# Designing a minibinder for CoA pyrophosphatase

The target is CoA pyrophosphatase from a Dehalococcoidia bacterium, possibly a single domain of it.

Target sequence: MPTQAMPATTVESAIRQALVRHRKRSIDDSSMARAGVLVLVYPKDGMPHMLFNKRSEHVEKHKGEIAFPGGGWESGDATILDTALRETWEEMSIDPADVTVLGELDDIITISDFVVTPYVGAIPGGYDFKPNIEVAEVVEVPLEAILNGRNLRDDTRLVNGRVERRATYAHNGHLIWGATGMMLEGFVRILKTIDDGEDLWKT

Starting binder: MDEDDKIGYVIIFRNEDGELAAVHTAVLPDESEDFALDIARVQIEEGDEDGTEYEIVAVLKVPVKINDEELRESFERV

A model of the two together, with the target as the first chain:
């Protein structure tokens, strides 16, 4: 059998199947605001990448944080997926029609009392991202860099007598932590169920 | 994995009331001690709604992996 670079559709299919097997944990708490984000995967330089943005200093909150594209629910959004798609379009000029939704990750609660639903999606390679004023930087991270463990900082903190594990991911001087780090860790855990039987980027 | 390449740190903080806190992290060889401090600041401040002021009082070079008891014992170095 001839050896070829891993095609994008093979990666998409593997991720979709892993997400179908995943028993999503939903949070149903009407007292909290809702948000949606897109966890986007796409081919770049012959391998899958993930998309983050760095928040602009022009925004009032979360200045300089690395986040998945997305935002808070607004009236007019029929679903939280619609929220994620709308906010991603506004922030990055990624047309909702170009997003192939593959599945969902677990809901999480942020320290600001948002319930965030992460949607995993695929976009075509070579996408022309046009960030808006809320985005200071487009941050593209190879999926291999997340999975091979070099970017993971398996941090531990001791505060008020309590020891807590806190994962941080670092790539090219960017830190991915907090809610984004938690969602990424959850995604990595799901992706690793694929690697037990297959190599996502093997050529 | 190449664990021999990473450098472990414990960064010890003290708040305005004199209480100690700590963060254990690890960095790559091409990352600086300052980057370890950046990680530690992010971790100590996350979830702190009161805006507690922490001051770094020690930076310890440690194994890449330590257990909870070793982390608790780090306060003896201050």
């Amino acid at each position: 059998m001839p050896t070829q670079a891993m095609p994008a559709t093979t990666v998409e299919s593997a991720i979709r199947q892993a997400l179908v097997r995943h028993r999503k944990r939903s949070i149903d708490d009407s007292s909290m605001a809702r948000a949606g984000v897109l966890v986007l995967v796409y081919p770049k330089d012959g391998m899958p990448h993930m998309l983050f943005n760095k928040r602009s200093e022009h925004v009032e909150k979360h200045k300089g944080e690395i986040a998945f594209p997305g935002g808070g629910w607004e009236s007019g959004d029929a679903t939280i997926l619609d929220t994620a798609l709308r906010e991603t379009w506004e922030e990055m000029s990624i047309d909702p029609a170009d997003v192939t939704v593959l599945g969902e990750l677990d809901d999480i609660i942020t320290i600001s009392d948002f319930v965030v639903t992460p949607y995993v999606g695929a976009i075509p390679g070579g996408y022309d991202f046009k960030p808006n004023i809320e985005v200071a930087e487009v941050v593209e991270v190879p999926l291999e860099a997340i999975l091979n463990g070099r970017n993971l900082r398996d941090d531990t903190r001791l505060v008020n007598g309590r020891v807590e594990r806190r994962a941080t991911y670092a790539h090219n001087g960017h830190l991915i932590w907090g809610a984004t780090g938690m969602m990424l860790e959850g995604f990595v855990r799901i992706l690793k169920t694929i690697d037990d039987g297959e190599d996502l980027w093997k050529t | 994995m190449d664990e021999d390449d990473k450098i472990g740190y414990v960064i010890i903080f003290r708040n305005e009331d004199g209480e100690l806190a700590a963060v254990h992290t690890a960095v790559l060889p091409d990352e600086s001690e300052d980057f370890a401090l950046d990680i530690a600041r992010v971790q100590i401040e996350e979830g702190d709604e009161d805006g507690t002021e922490y001051e770094i009082v020690a930076v310890l070079k440690v194994p890449v992996k330590i257990n909870d008891e070793e982390l608790r014992e780090s306060f003896e170095r201050v």

All structures and outcomes here are computed predictions that no experiment has checked.

## Helix 1 and the target's arginines

Round 1 makes E46D in the binder's helix 1. E46 lies against the target's W177 and forms a backbone hydrogen bond with its R157. Honestly, the mutant looks like an improvement in the model, and it becomes the running best. D46 keeps both contacts and adds a salt bridge to target R166, so the shorter side chain probably places its charge better.

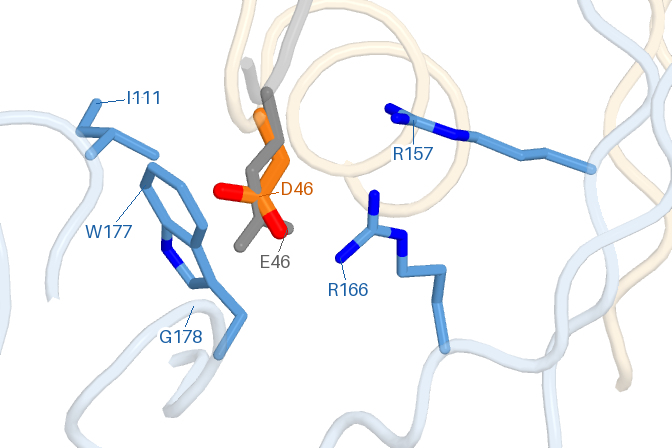
E46D near target R157, R166 and W177, with the old side chain gray, the new one orange and target residues blue. Each close-up shows one of several predicted models, with close polar atoms joined by dashes; the text goes by what most predictions agree on, which may be fewer bonds.

## Strand 2 and its neighbors

Round 2 tries A22L/L71A. A22, in binder strand 2, pairs backbone to backbone with target L158, while L71, in helix 2, rests on target T156 and L158. Due to these changes, the predicted interaction is badly undermined. L22 adds side-chain contact with L158, but A71 has no lasting partner, and binder D68 and R72 lose theirs. Helix 2 seems to let go, though either change could be responsible.

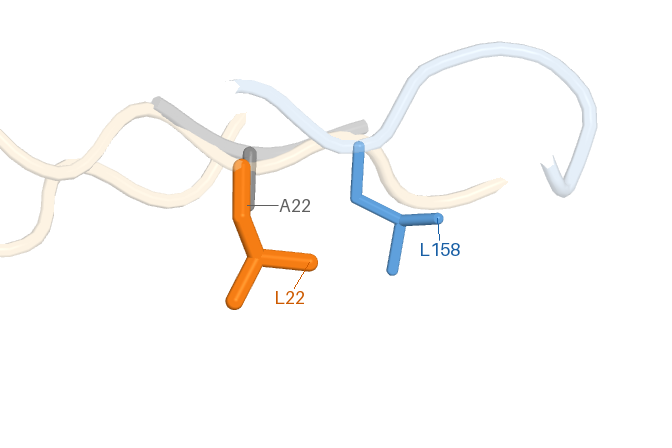
A22L beside target L158.

Round 3 combines A22L with R72Q. R72, in helix 2, leans on target L158 and hydrogen-bonds to the backbone of G161. The computed verdict is strongly destabilizing for binding. L22 again meets L158, but Q72 only grazes it and binder L71 loses it. Leucine at 22 may crowd helix 2 away, although A22L is never tested alone.

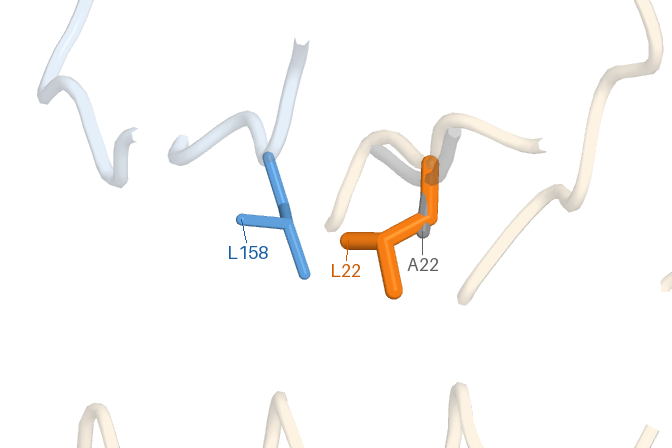
A22L and the neighboring target residue L158.

Round 4 makes A21I/E31Q. A21, in strand 2, touches target V159, and the loop residue E31 forms a salt bridge with target R153. The modeled complex suggests that this pair greatly loosens binding. The binder cannot be placed reliably, so there are no new contacts to read. Added bulk or lost charge could each be the cause.

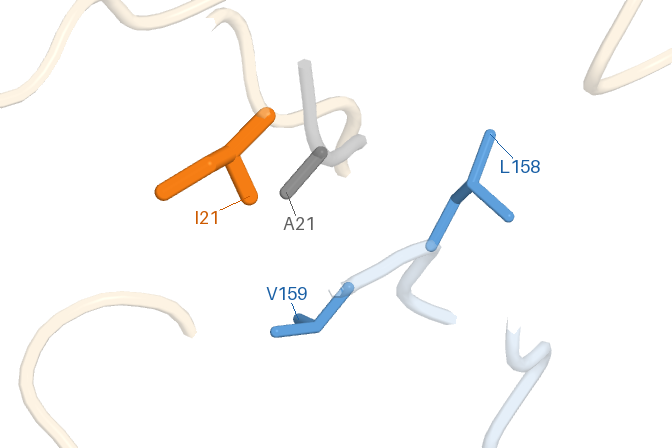
A21I with target L158 and V159.

## The end of helix 1

Round 5 tries V42N/G47Y, both in helix 1. V42 sits against target W177, and G47 just brushes target I111. With these changes in place, predicted binding is stronger, and both join E46D in the running best.

N42 stays against W177, while Y47 lies along target R157 and V159 and hydrogen-bonds to N160. Binder E45 now reaches W177, though it also nears the like-charged target E65. Binder D2 gains a backbone hydrogen bond with R150, and D46 loses its own with R157. Tyrosine plausibly covers surface that glycine leaves bare, but the credit belongs to the pair.

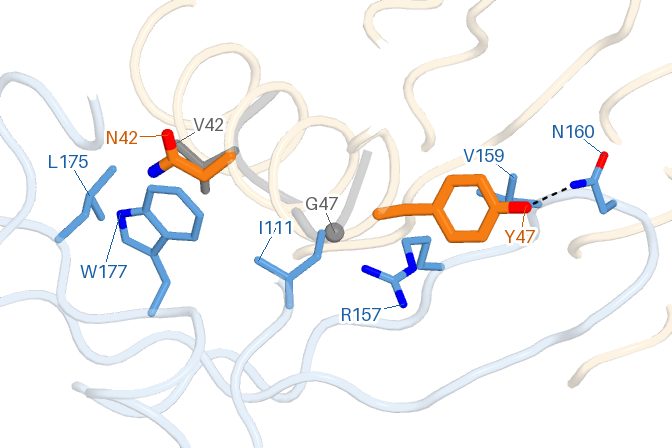
G47Y and V42N among target R157, V159, N160 and W177.

## Helix 2 near V163

Round 6 makes D68E in helix 2, where D68 contacts target V163. Honestly, this looks like a wash in the model, and the running best stands. E68 has the same charge and the same partner, which probably explains the tolerance. The hydrogen bond from binder D2 to R150 disappears at no apparent cost.

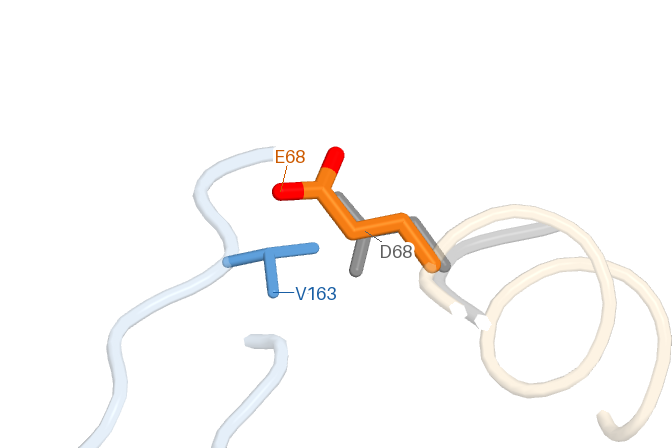
D68E next to target V163.

## The polar patch around D155

Round 7 tries A26Y/Q43T. A26, in strand 2, lightly touches target R153. Q43, in helix 1, hydrogen-bonds with target D155 and T168 and makes backbone hydrogen bonds with R157 and R166. Due to this pair, the modeled interaction is severely undermined.

Y26 meets R153 and bonds to the backbone of L152, but binder K6 loses its hold on R150. T43 keeps the bonds to D155 and R157 and drops those to T168 and R166. Threonine may be too short to span this patch, or tyrosine may displace K6.

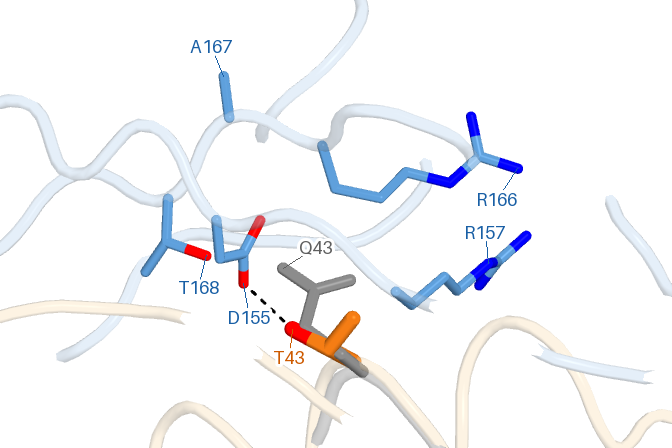
Q43T amid target D155, R157, R166 and T168.

## The flanks of both helices

Round 8 makes D38E/D48G. D38, in helix 1, skims target L175, and the loop residue D48 has no consistent partner. The predicted verdict is neutral for binding, so neither change is kept. E38 lies more fully against L175, G48 stays free, and binder E45 leaves W177. These small shifts may cancel or simply matter little.

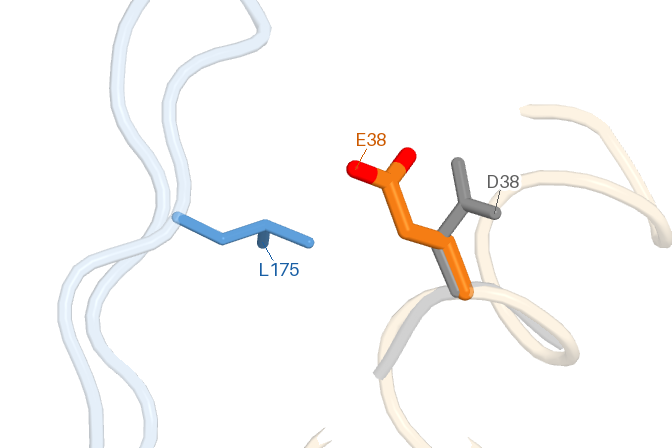
D38E beside target L175.

Round 9 makes F75H in helix 2, where F75 presses against target L158. The modeled complex suggests much looser binding. H75 finds no regular contact, and binder D68 and L71 lose V163 and T156 respectively. Histidine is smaller and more polar than phenylalanine, and probably covers the leucine too poorly to anchor the helix.

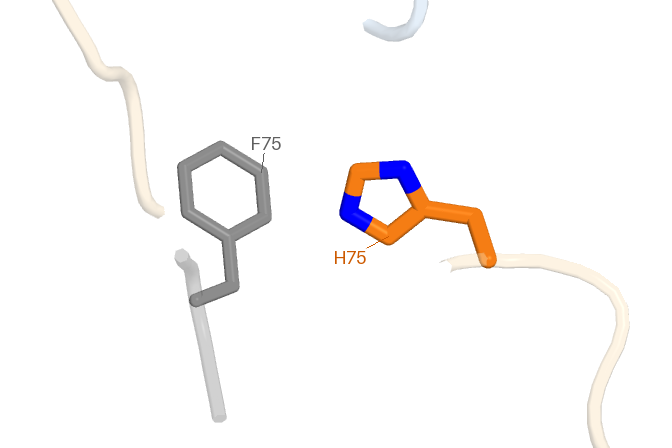
F75H, with the old binder overlaid on the new pose and no target residue near enough to draw.

Round 10 tries F35W/Y54W. F35, in helix 1, nestles against target A170, G173 and L175, while the loop residue Y54 grazes target V159. With both tryptophans in place, predicted binding is weaker than for the running best. W35 keeps the same partners and W54 settles against V159. Elsewhere, binder A26 gains a backbone bond with R153, while D2 and E45 lose their links to R150 and W177. The contacts do not clearly explain the decline.

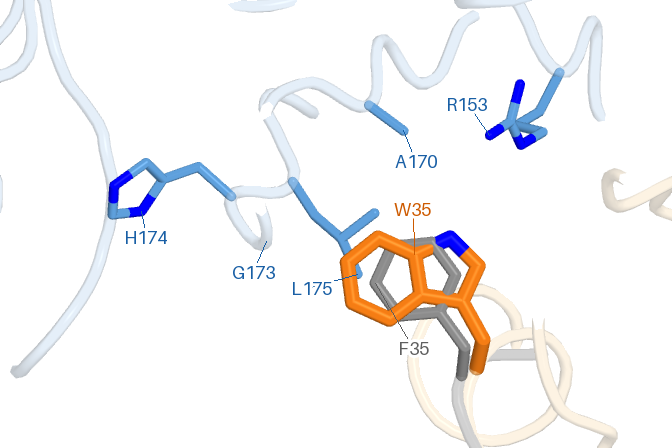
F35W by target A170, G173 and L175.

Round 11 pairs D38E with D48I, starting again from a faint L175 contact and an unengaged loop residue. Honestly, the mutant looks like a step backward in the model. As in round 8, E38 meets L175 and E45 leaves W177, but now I48 brushes target I111. Only position 48 differs between these rounds, so isoleucine fares worse than glycine here, perhaps because its branched, nonpolar side chain finds little to bury against.

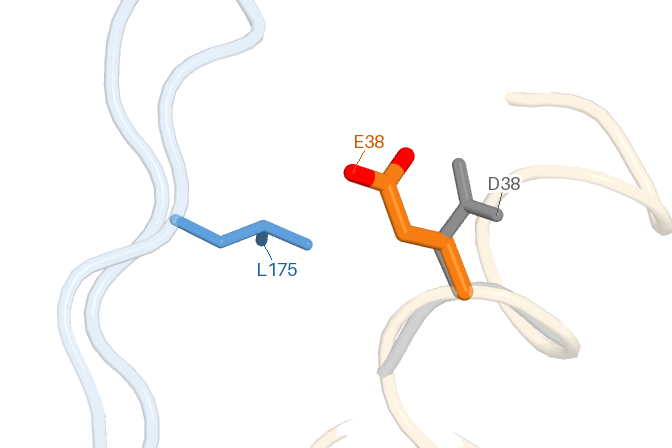
D38E and nearby target L175.

## Around the target's strand from T156 to V159

Round 12 makes L71D, replacing the helix 2 leucine that covers target T156 and L158. Due to this change, the predicted interaction is heavily undermined. D71 holds no stable contact, and binder D68 loses V163. Burying a carboxylate against a leucine is costly, which likely pushes the helix away.

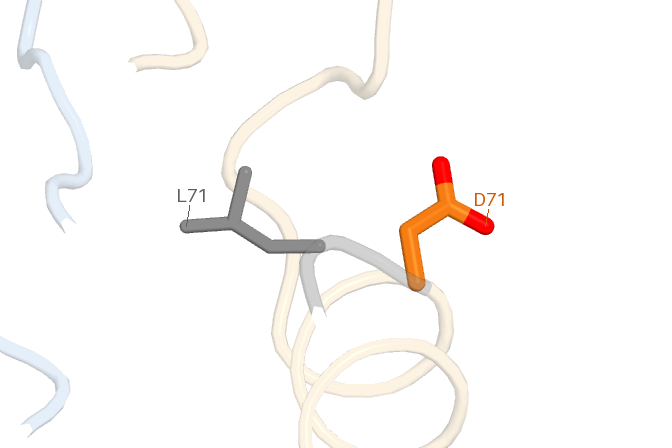
L71D, with the old binder superposed on the new pose and no target residue in drawing range.

Round 13 makes V23I in strand 2, where V23 has only glancing contact with target T156 and R157. The computed verdict is neutral for binding, and V23 stays. I23 rests against R157, while binder D2 loses its bond to R150. The extra carbon apparently fits but adds little.

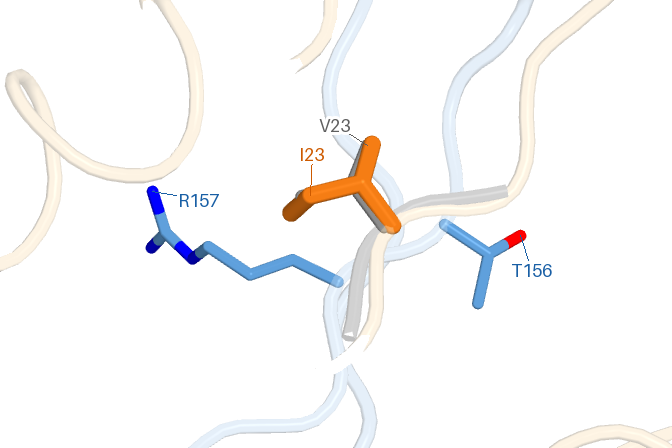
V23I near target T156 and R157.

Round 14 tries L71K, again replacing the leucine over T156 and L158. The modeled complex suggests that binding loosens sharply. K71 makes no lasting contact, and binder R72 slips off L158. Both charges fare badly at 71, as does the pair containing alanine, which points to a need for nonpolar bulk.

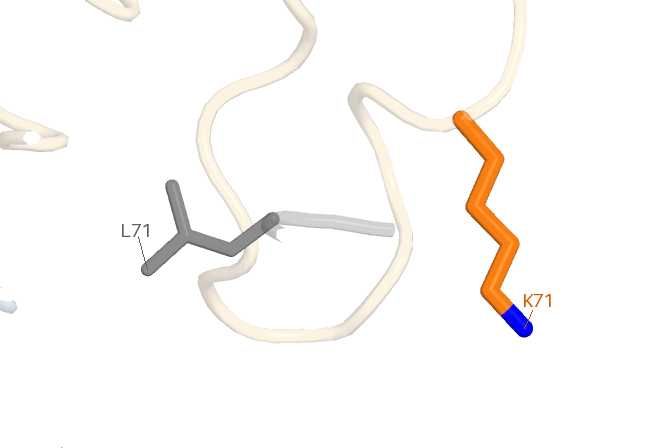
L71K, with the old binder laid over the new pose and no target residue close enough to show.

Round 15 makes Y47W/R72Y. Y47 contacts target R157, V159 and N160, and R72 contacts target L158 and G161. With these changes in place, predicted binding is about the same, so neither is kept.

W47 retains only V159, and binder A21 and D46 lose V159 and W177 respectively. Y72 preserves the L158 contact and the G161 hydrogen bond and adds V163, while L71 gains R157 and V163. Gains around helix 2 may offset the losses.

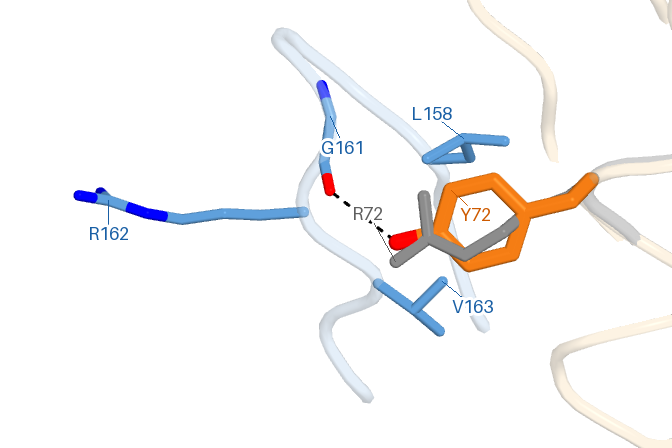
R72Y with target L158, G161 and V163.

## What this target wants

The overall best is the round 5 design, V42N/E46D/G47Y, whose confidently modeled interface is predicted to bind far better than the start.

Final binder: MDEDDKIGYVIIFRNEDGELAAVHTAVLPDESEDFALDIARNQIEDYDEDGTEYEIVAVLKVPVKINDEELRESFERV

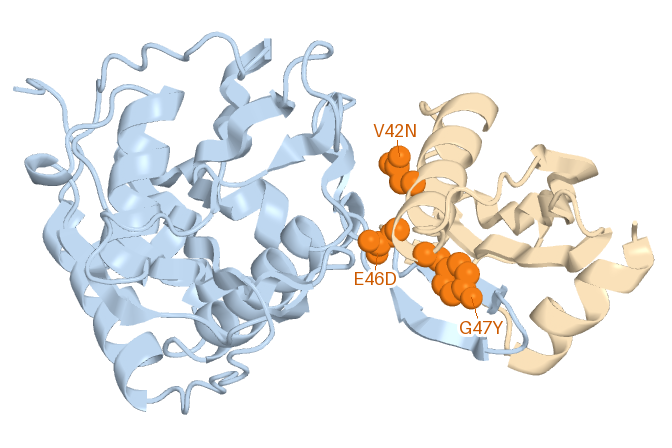
The whole final complex, with the target pale blue, the binder pale orange and the changed side chains as orange spheres.

The predictions favor backbone pairing of binder A22 and H24 with target L158 and T156, backed by large nonpolar side chains at 71 and 75 that cover L158. Position 72 seems to need enough reach to touch L158 and bond to G161, as arginine and tyrosine do.

In helix 1, they favor keeping F35 against A170, G173 and L175, and Q43 across D155 and T168. Aspartate suits position 46, near the target's arginines; in the final model its salt bridge is with R157. An aromatic residue at 47 covers V159, with N42 alongside against W177. The loop residue E31 retains its salt bridge to R153.

The predictions argue most directly against charge at 71 and histidine at 75, and less strongly against isoleucine at 48. Larger side chains at 21, 22, 26, 35 and 54, and the changes E31Q, Q43T and R72Q, are suspect, though each is tested only in a pair. Conservative changes at 23 and 68 are tolerated without predicted gain.